# Mutations in a minibinder against PilZ

The target was the type IV pilus assembly protein PilZ from Gammaproteobacteria.

Target sequence: MSTSNDKRIHPRLIHRAPVLVVIPDSGKTERLQMQDFSSGGVFINCLNDTLPQIGDEIQIQTLEIEDAPVLDVKVVRVIPQKGFAVEFM

Starting binder sequence: QNNFESFEEIFKEGKELIKAIKEGKNPREVFRKKIEVKRKTEDLIEEFYDELEEAEEEDDEEEIEILEEYLRKLTILQMIFNEISKQ

Every structure and every effect on binding reported here was computed, and none was measured by experiment.

1. E56L replaced a glutamate in the binder's second helix that had no steady contact with the target. Relative to the starting design, the first baseline, it left the predicted association essentially unaltered and was not kept. Leucine made no lasting contact either, which probably explains why the loss of charge mattered little.

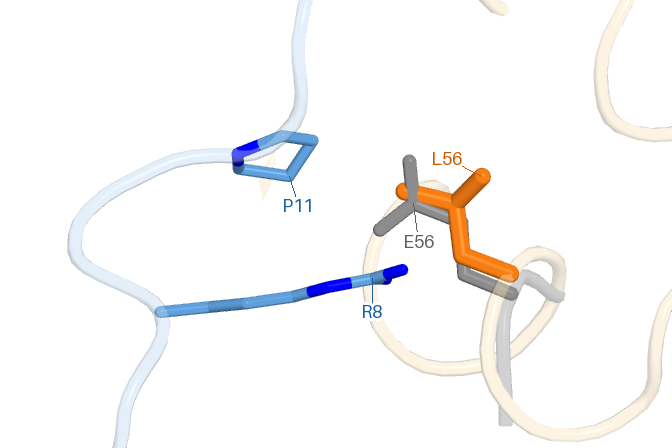
E56L near target R8 and P11, with the old binder overlaid on the new pose, the old side chain gray, the new one orange and target residues blue. The close-ups each come from a single predicted structure, whose polar contacts are dashed; the discussion ignores those that don't recur across predictions.

2. K86P changed a lysine at the end of the third helix, also without a stable target contact. The mutant's modelled grip was about as tight as before, and the baseline stood. Proline did not engage the target, although binder I84 now lay against target P69. So near the terminus, a helix-breaking residue may have had little to disrupt.

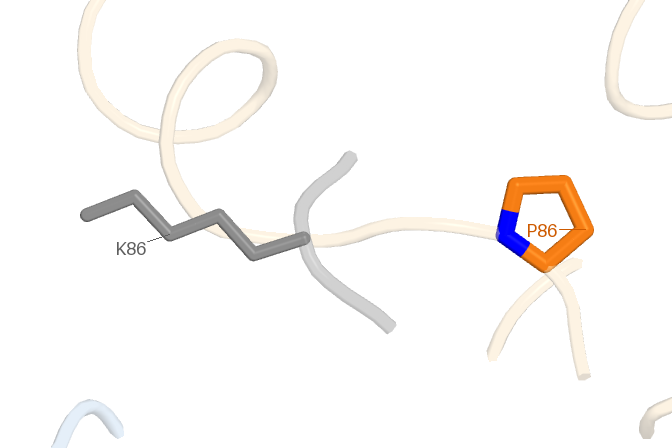
K86P, with the old binder overlaid on the new pose and no target residue close enough to draw.

3. R72L removed a third-helix arginine that rested against target H15 and A17 and formed a salt bridge with target E64. Predicted affinity was roughly maintained, and the mutation was not adopted. Leucine settled against target F37 instead, so a new hydrophobic contact may have offset the lost ones.

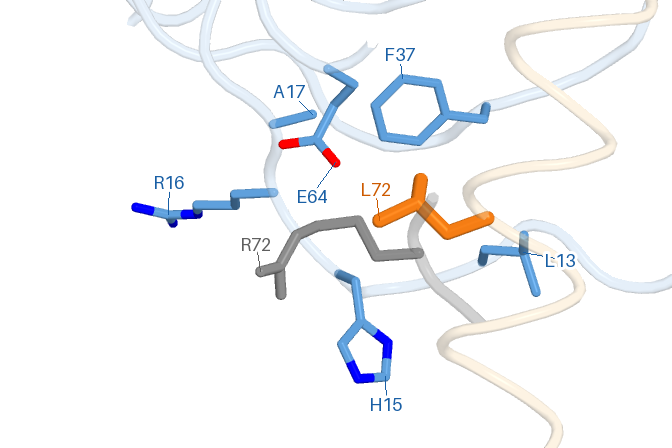
R72L with target L13, H15, R16, A17, F37 and E64.

4. F11Y added a hydroxyl to a first-helix phenylalanine that lay against target I65. It greatly strengthened the predicted association and became the baseline. Tyrosine only grazed I65, but the surrounding contacts changed: binder I18 moved from target P69 to D67, and binder K22 met D67 in a salt bridge. Binder K15 left I65, and binder R72 lost its bridge to target E64. The benefit probably came from this reseating of the helix against the target loop, more than from any direct contact of the tyrosine.

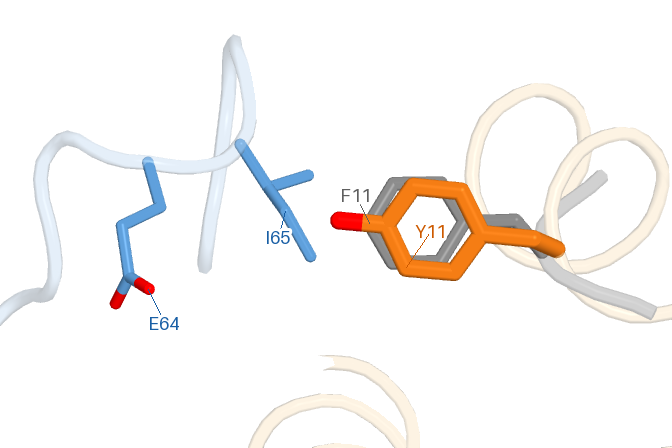
F11Y with target E64 and I65.

5. K25A shortened a lysine in a binder loop that had no persistent contact with the target. The computed grip was tighter than before, and the mutant, now carrying F11Y and K25A, became the baseline. Alanine also stayed clear of the target, while binder E46 gained a contact with target R8. Any effect was presumably indirect, since the contacts do not show how the loop influenced E46.

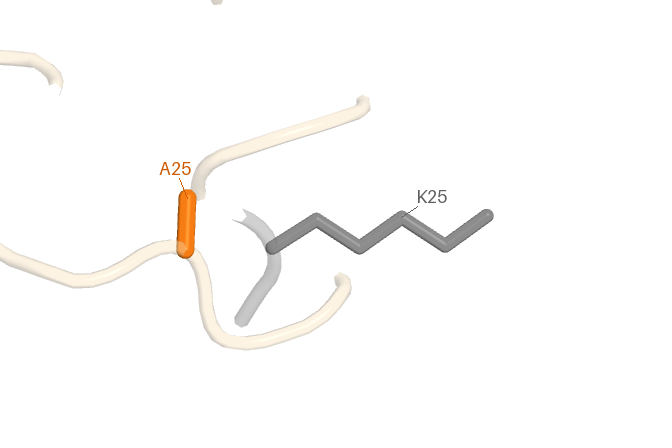
K25A, with no target residue close enough to draw.

6. N82I put a branched hydrophobic residue in place of a third-helix asparagine with no steady target partner. Predicted affinity decreased, and the mutation was dropped. Isoleucine merely brushed target S39. Binder E46 shifted from target R8 toward H10, and binder E68 and R72 left target L13. New contacts, from binder Y11 to target I65 and binder Y49 to the backbone of target P11, apparently did not compensate.

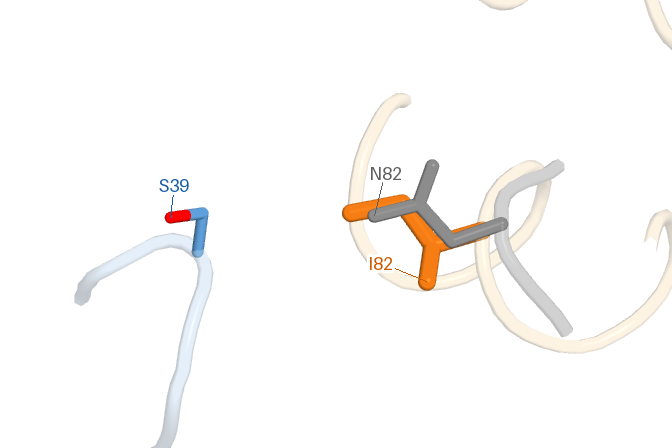
N82I with target S39.

7. I80G removed the side chain of a third-helix isoleucine that sat against target P69. The modelled association was much weaker than the baseline's, and the mutant was set aside. Its pose was too uncertain for contacts to be assigned. Glycine offers no side chain to cover a proline ring and tends to destabilize helices, and either effect could have contributed.

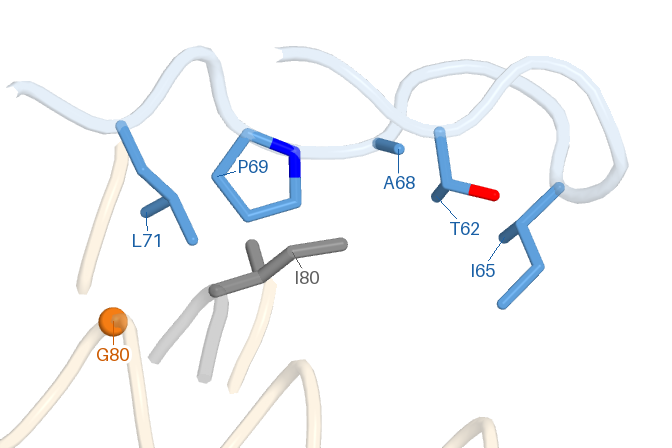
I80G with target T62, I65, A68, P69 and L71.

8. I80L exchanged the same isoleucine, beside target P69, for its isomer. The predicted grip was far looser, so isoleucine stayed. Leucine reached target T62, I65 and L71 as well as P69, but binder I18 lost its contact with target D67 and binder K22 its salt bridge there. Together with the glycine result, this suggested that the site needed a particular shape, and that wider hydrophobic contact could disturb neighbouring interactions.

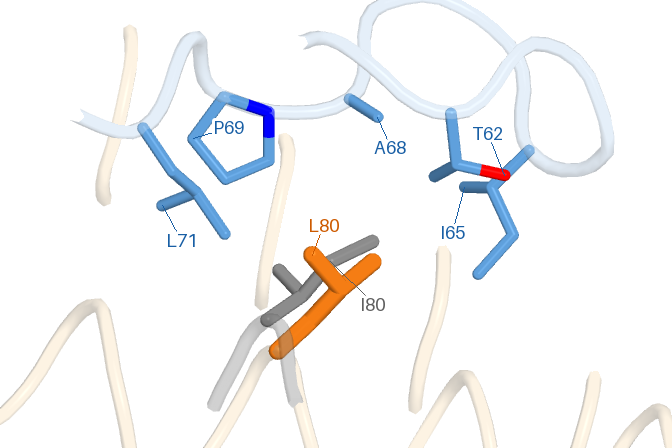
I80L with target T62, I65, A68, P69 and L71.

9. E8M replaced a first-helix glutamate that had no regular contact with the target. Computed affinity fell sharply, and the baseline was retained. Methionine found no partner either, while binder R72 lost contact with target I14 and binder K86 lost its hydrogen bond to the backbone of target M89. These distant changes do not readily explain so large an effect.

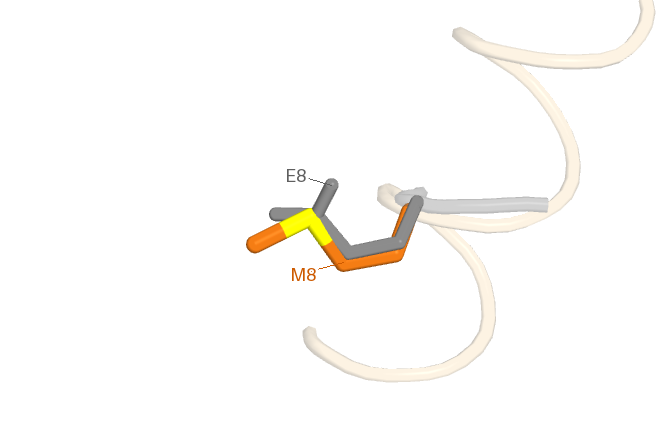
E8M, with no target residue near enough to be shown.

10. L71I altered a leucine in the binder's third helix that only skimmed target L13. It greatly weakened the predicted association and was not carried forward. Isoleucine sat more fully against L13, but binder Y49 and E53 lost their contacts with target R8, and binder I76 exchanged target I65 for T62. Branching next to the backbone may have nudged the helices, improving one contact at the expense of others.

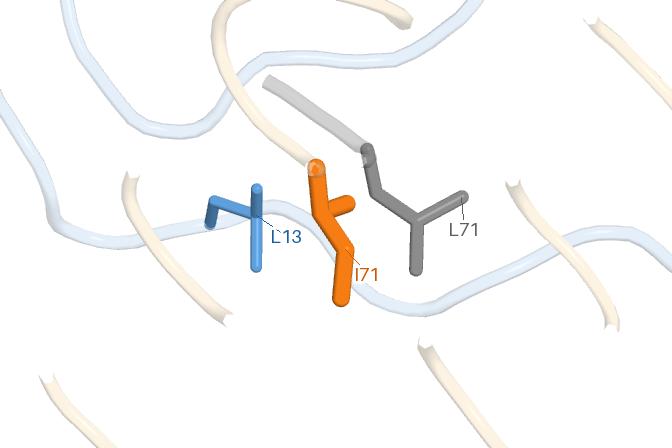
Binder L71I with target L13.

11. K86Q replaced the lysine near the binder's C-terminus, which in this baseline formed a hydrogen bond with the backbone of target M89. The modelled grip was looser, and lysine was kept. The shorter, neutral glutamine scarcely reached M89. Loss of the bond was the likely cost, consistent with proline having been tolerated earlier, when the lysine had no such bond to lose.

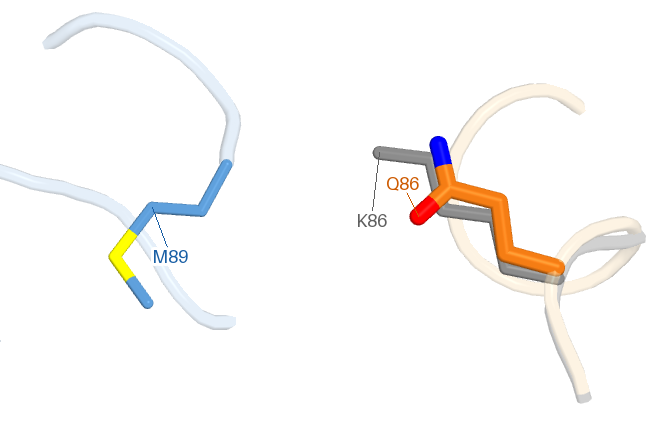
K86Q with target M89.

12. K22Q neutralized the first-helix lysine that lay against target D67 and formed a salt bridge with it. Predicted affinity decreased greatly, and the mutation was discarded. The pose shifted, leaving glutamine in faint contact with target P69. Binder I18 left D67, and binder Y49 and D50 lost their contacts with target R8. The charge pair therefore seemed to help position the whole binder.

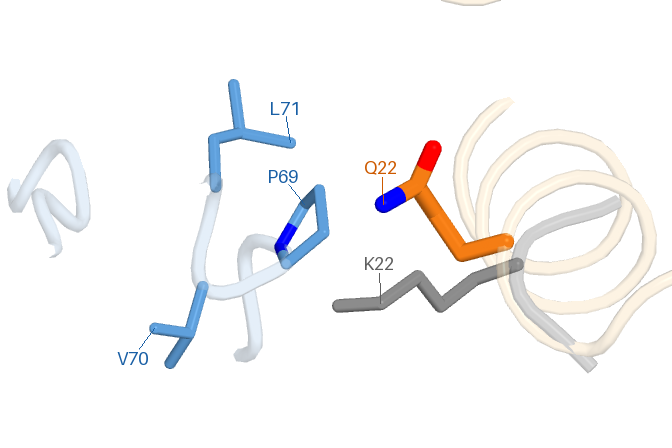
K22Q with target P69, V70 and L71, the old binder overlaid on the new pose.

13. Y11F removed the hydroxyl from the binder tyrosine that grazed target I65. Relative to the baseline, the computed association was far weaker, so tyrosine remained. Phenylalanine again lay against I65, binder I18 returned to target P69, and both I18 and binder K22 released target D67. This reversal supported the inference that the hydroxyl favored the arrangement around D67, although no hydrogen bond from it to the target was evident.

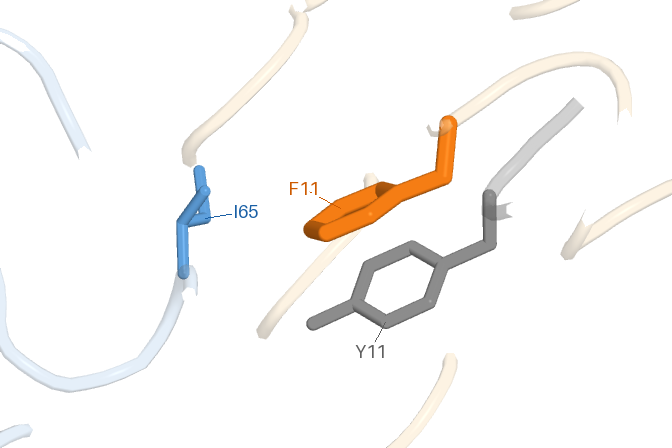
Y11F with target I65.

14. E46H changed a second-helix glutamate that lay against target R8, formed a salt bridge with it and was hydrogen-bonded to target H10. The predicted grip was much looser, and the baseline was unchanged. Histidine kept only a marginal contact with H10. Binder Y49 also left R8, and binder R72 lost its contacts with target L13 and the I14 backbone. A largely neutral ring probably could not replace a carboxylate beside the arginine.

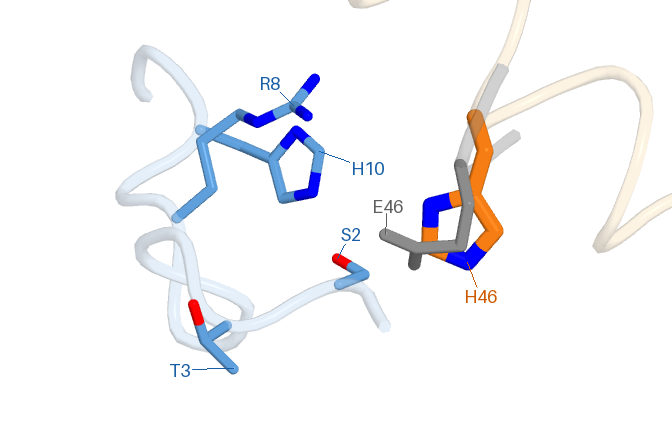
E46H with target S2, T3, R8 and H10.

15. Y11Q replaced the binder tyrosine at the edge of target I65 with a polar, nonaromatic residue. Modelled affinity dropped steeply, and the mutation was not kept. In a shifted pose, glutamine brushed target E66 and binder K15 formed a salt bridge with E66, but binder I18 and K22 again left target D67. Since neither phenylalanine nor glutamine preserved those contacts, the position seemed to need the ring and hydroxyl together.

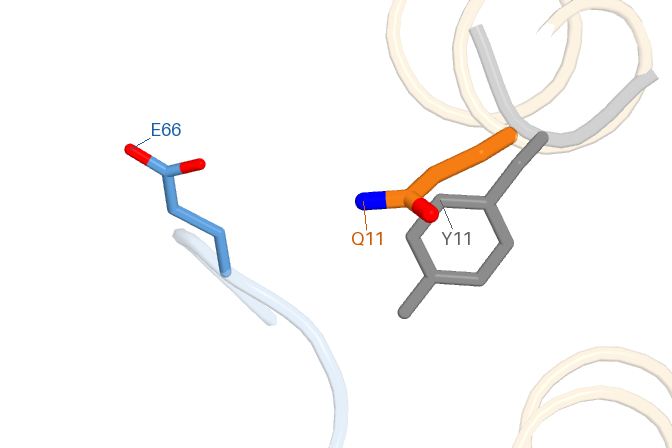
Y11Q with target E66, the old binder overlaid on the new pose.

16. D50N converted a second-helix aspartate, salt-bridged to target R8, into its amide. This weakened the predicted association, and aspartate was retained. Asparagine still formed a hydrogen bond with R8, but binder Y49 no longer rested against that arginine. With size nearly unchanged, the missing charge was the likely cause.

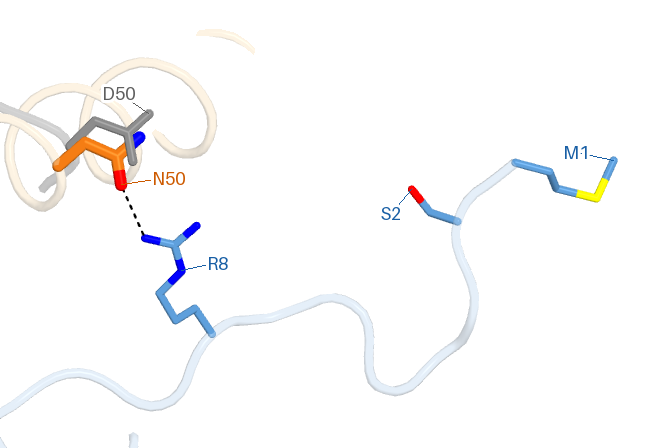
D50N with target M1, S2 and R8.

17. E46D shortened the binder glutamate that engaged target R8 and H10 by a methylene group. The computed grip was far looser, and the mutant was not adopted. Aspartate hardly reached either residue, while binder Y49 lost its side-chain packing with R8 and binder R72 left target L13. Taken with the histidine result, this implied that the position needed both negative charge and sufficient reach.

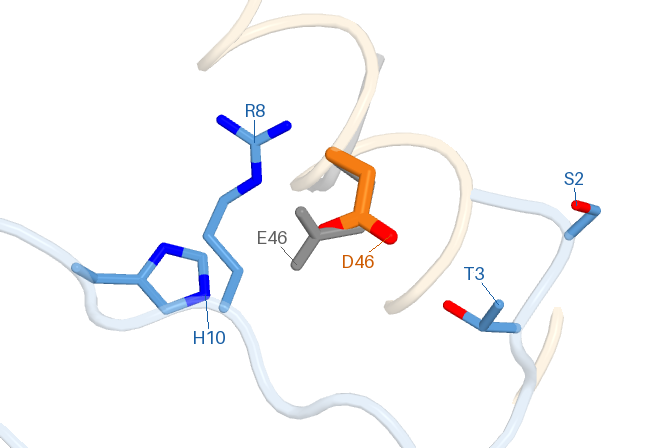
E46D with target S2, T3, R8 and H10.

The best design was mutant 5, carrying F11Y and K25A. Its interface was modelled with confidence, and its predicted binding was far stronger than that of the starting design.

Final binder sequence: QNNFESFEEIYKEGKELIKAIKEGANPREVFRKKIEVKRKTEDLIEEFYDELEEAEEEDDEEEIEILEEYLRKLTILQMIFNEISKQ

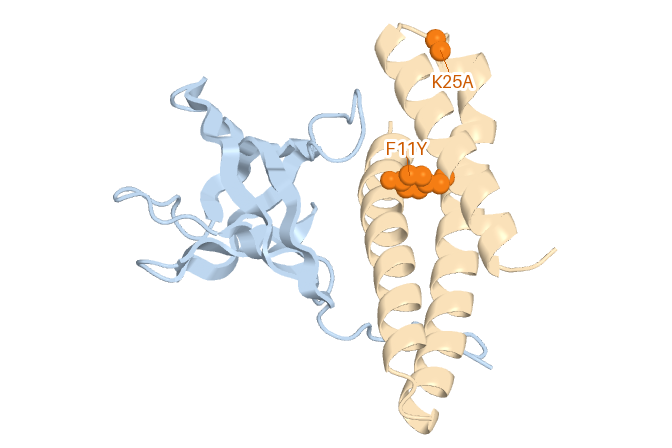
The final complex, with the target pale blue, the binder pale orange and the side chains that differ from the start as orange spheres.

The predictions favored a binder that held two target loops through complementary charges. At target R8, they favored the acidic group of binder E46, D50 and E53, with Y49 lying against target R8, H10 and P11. Position 46 called for the length of glutamate, and position 50 for a charge. At target D67, they favored lysine at binder position 22 beside I18, apparently supported by tyrosine at position 11.

The binder's third helix supplied most of the hydrophobic contact: I76 and M79 covered the strand surface around target F37, and I80 and I84 met target P69. Isoleucine was preferred at binder position 80, leucine at 71 and lysine at 86, where it reached the target backbone. Away from direct contact, alanine was favored at 25, glutamate at 8 and asparagine at 82. The predictions argued against neutralizing or shortening the charged partners of target R8, neutralizing the partner of D67, and accepting extra hydrophobic contact that loosened the hold on either loop.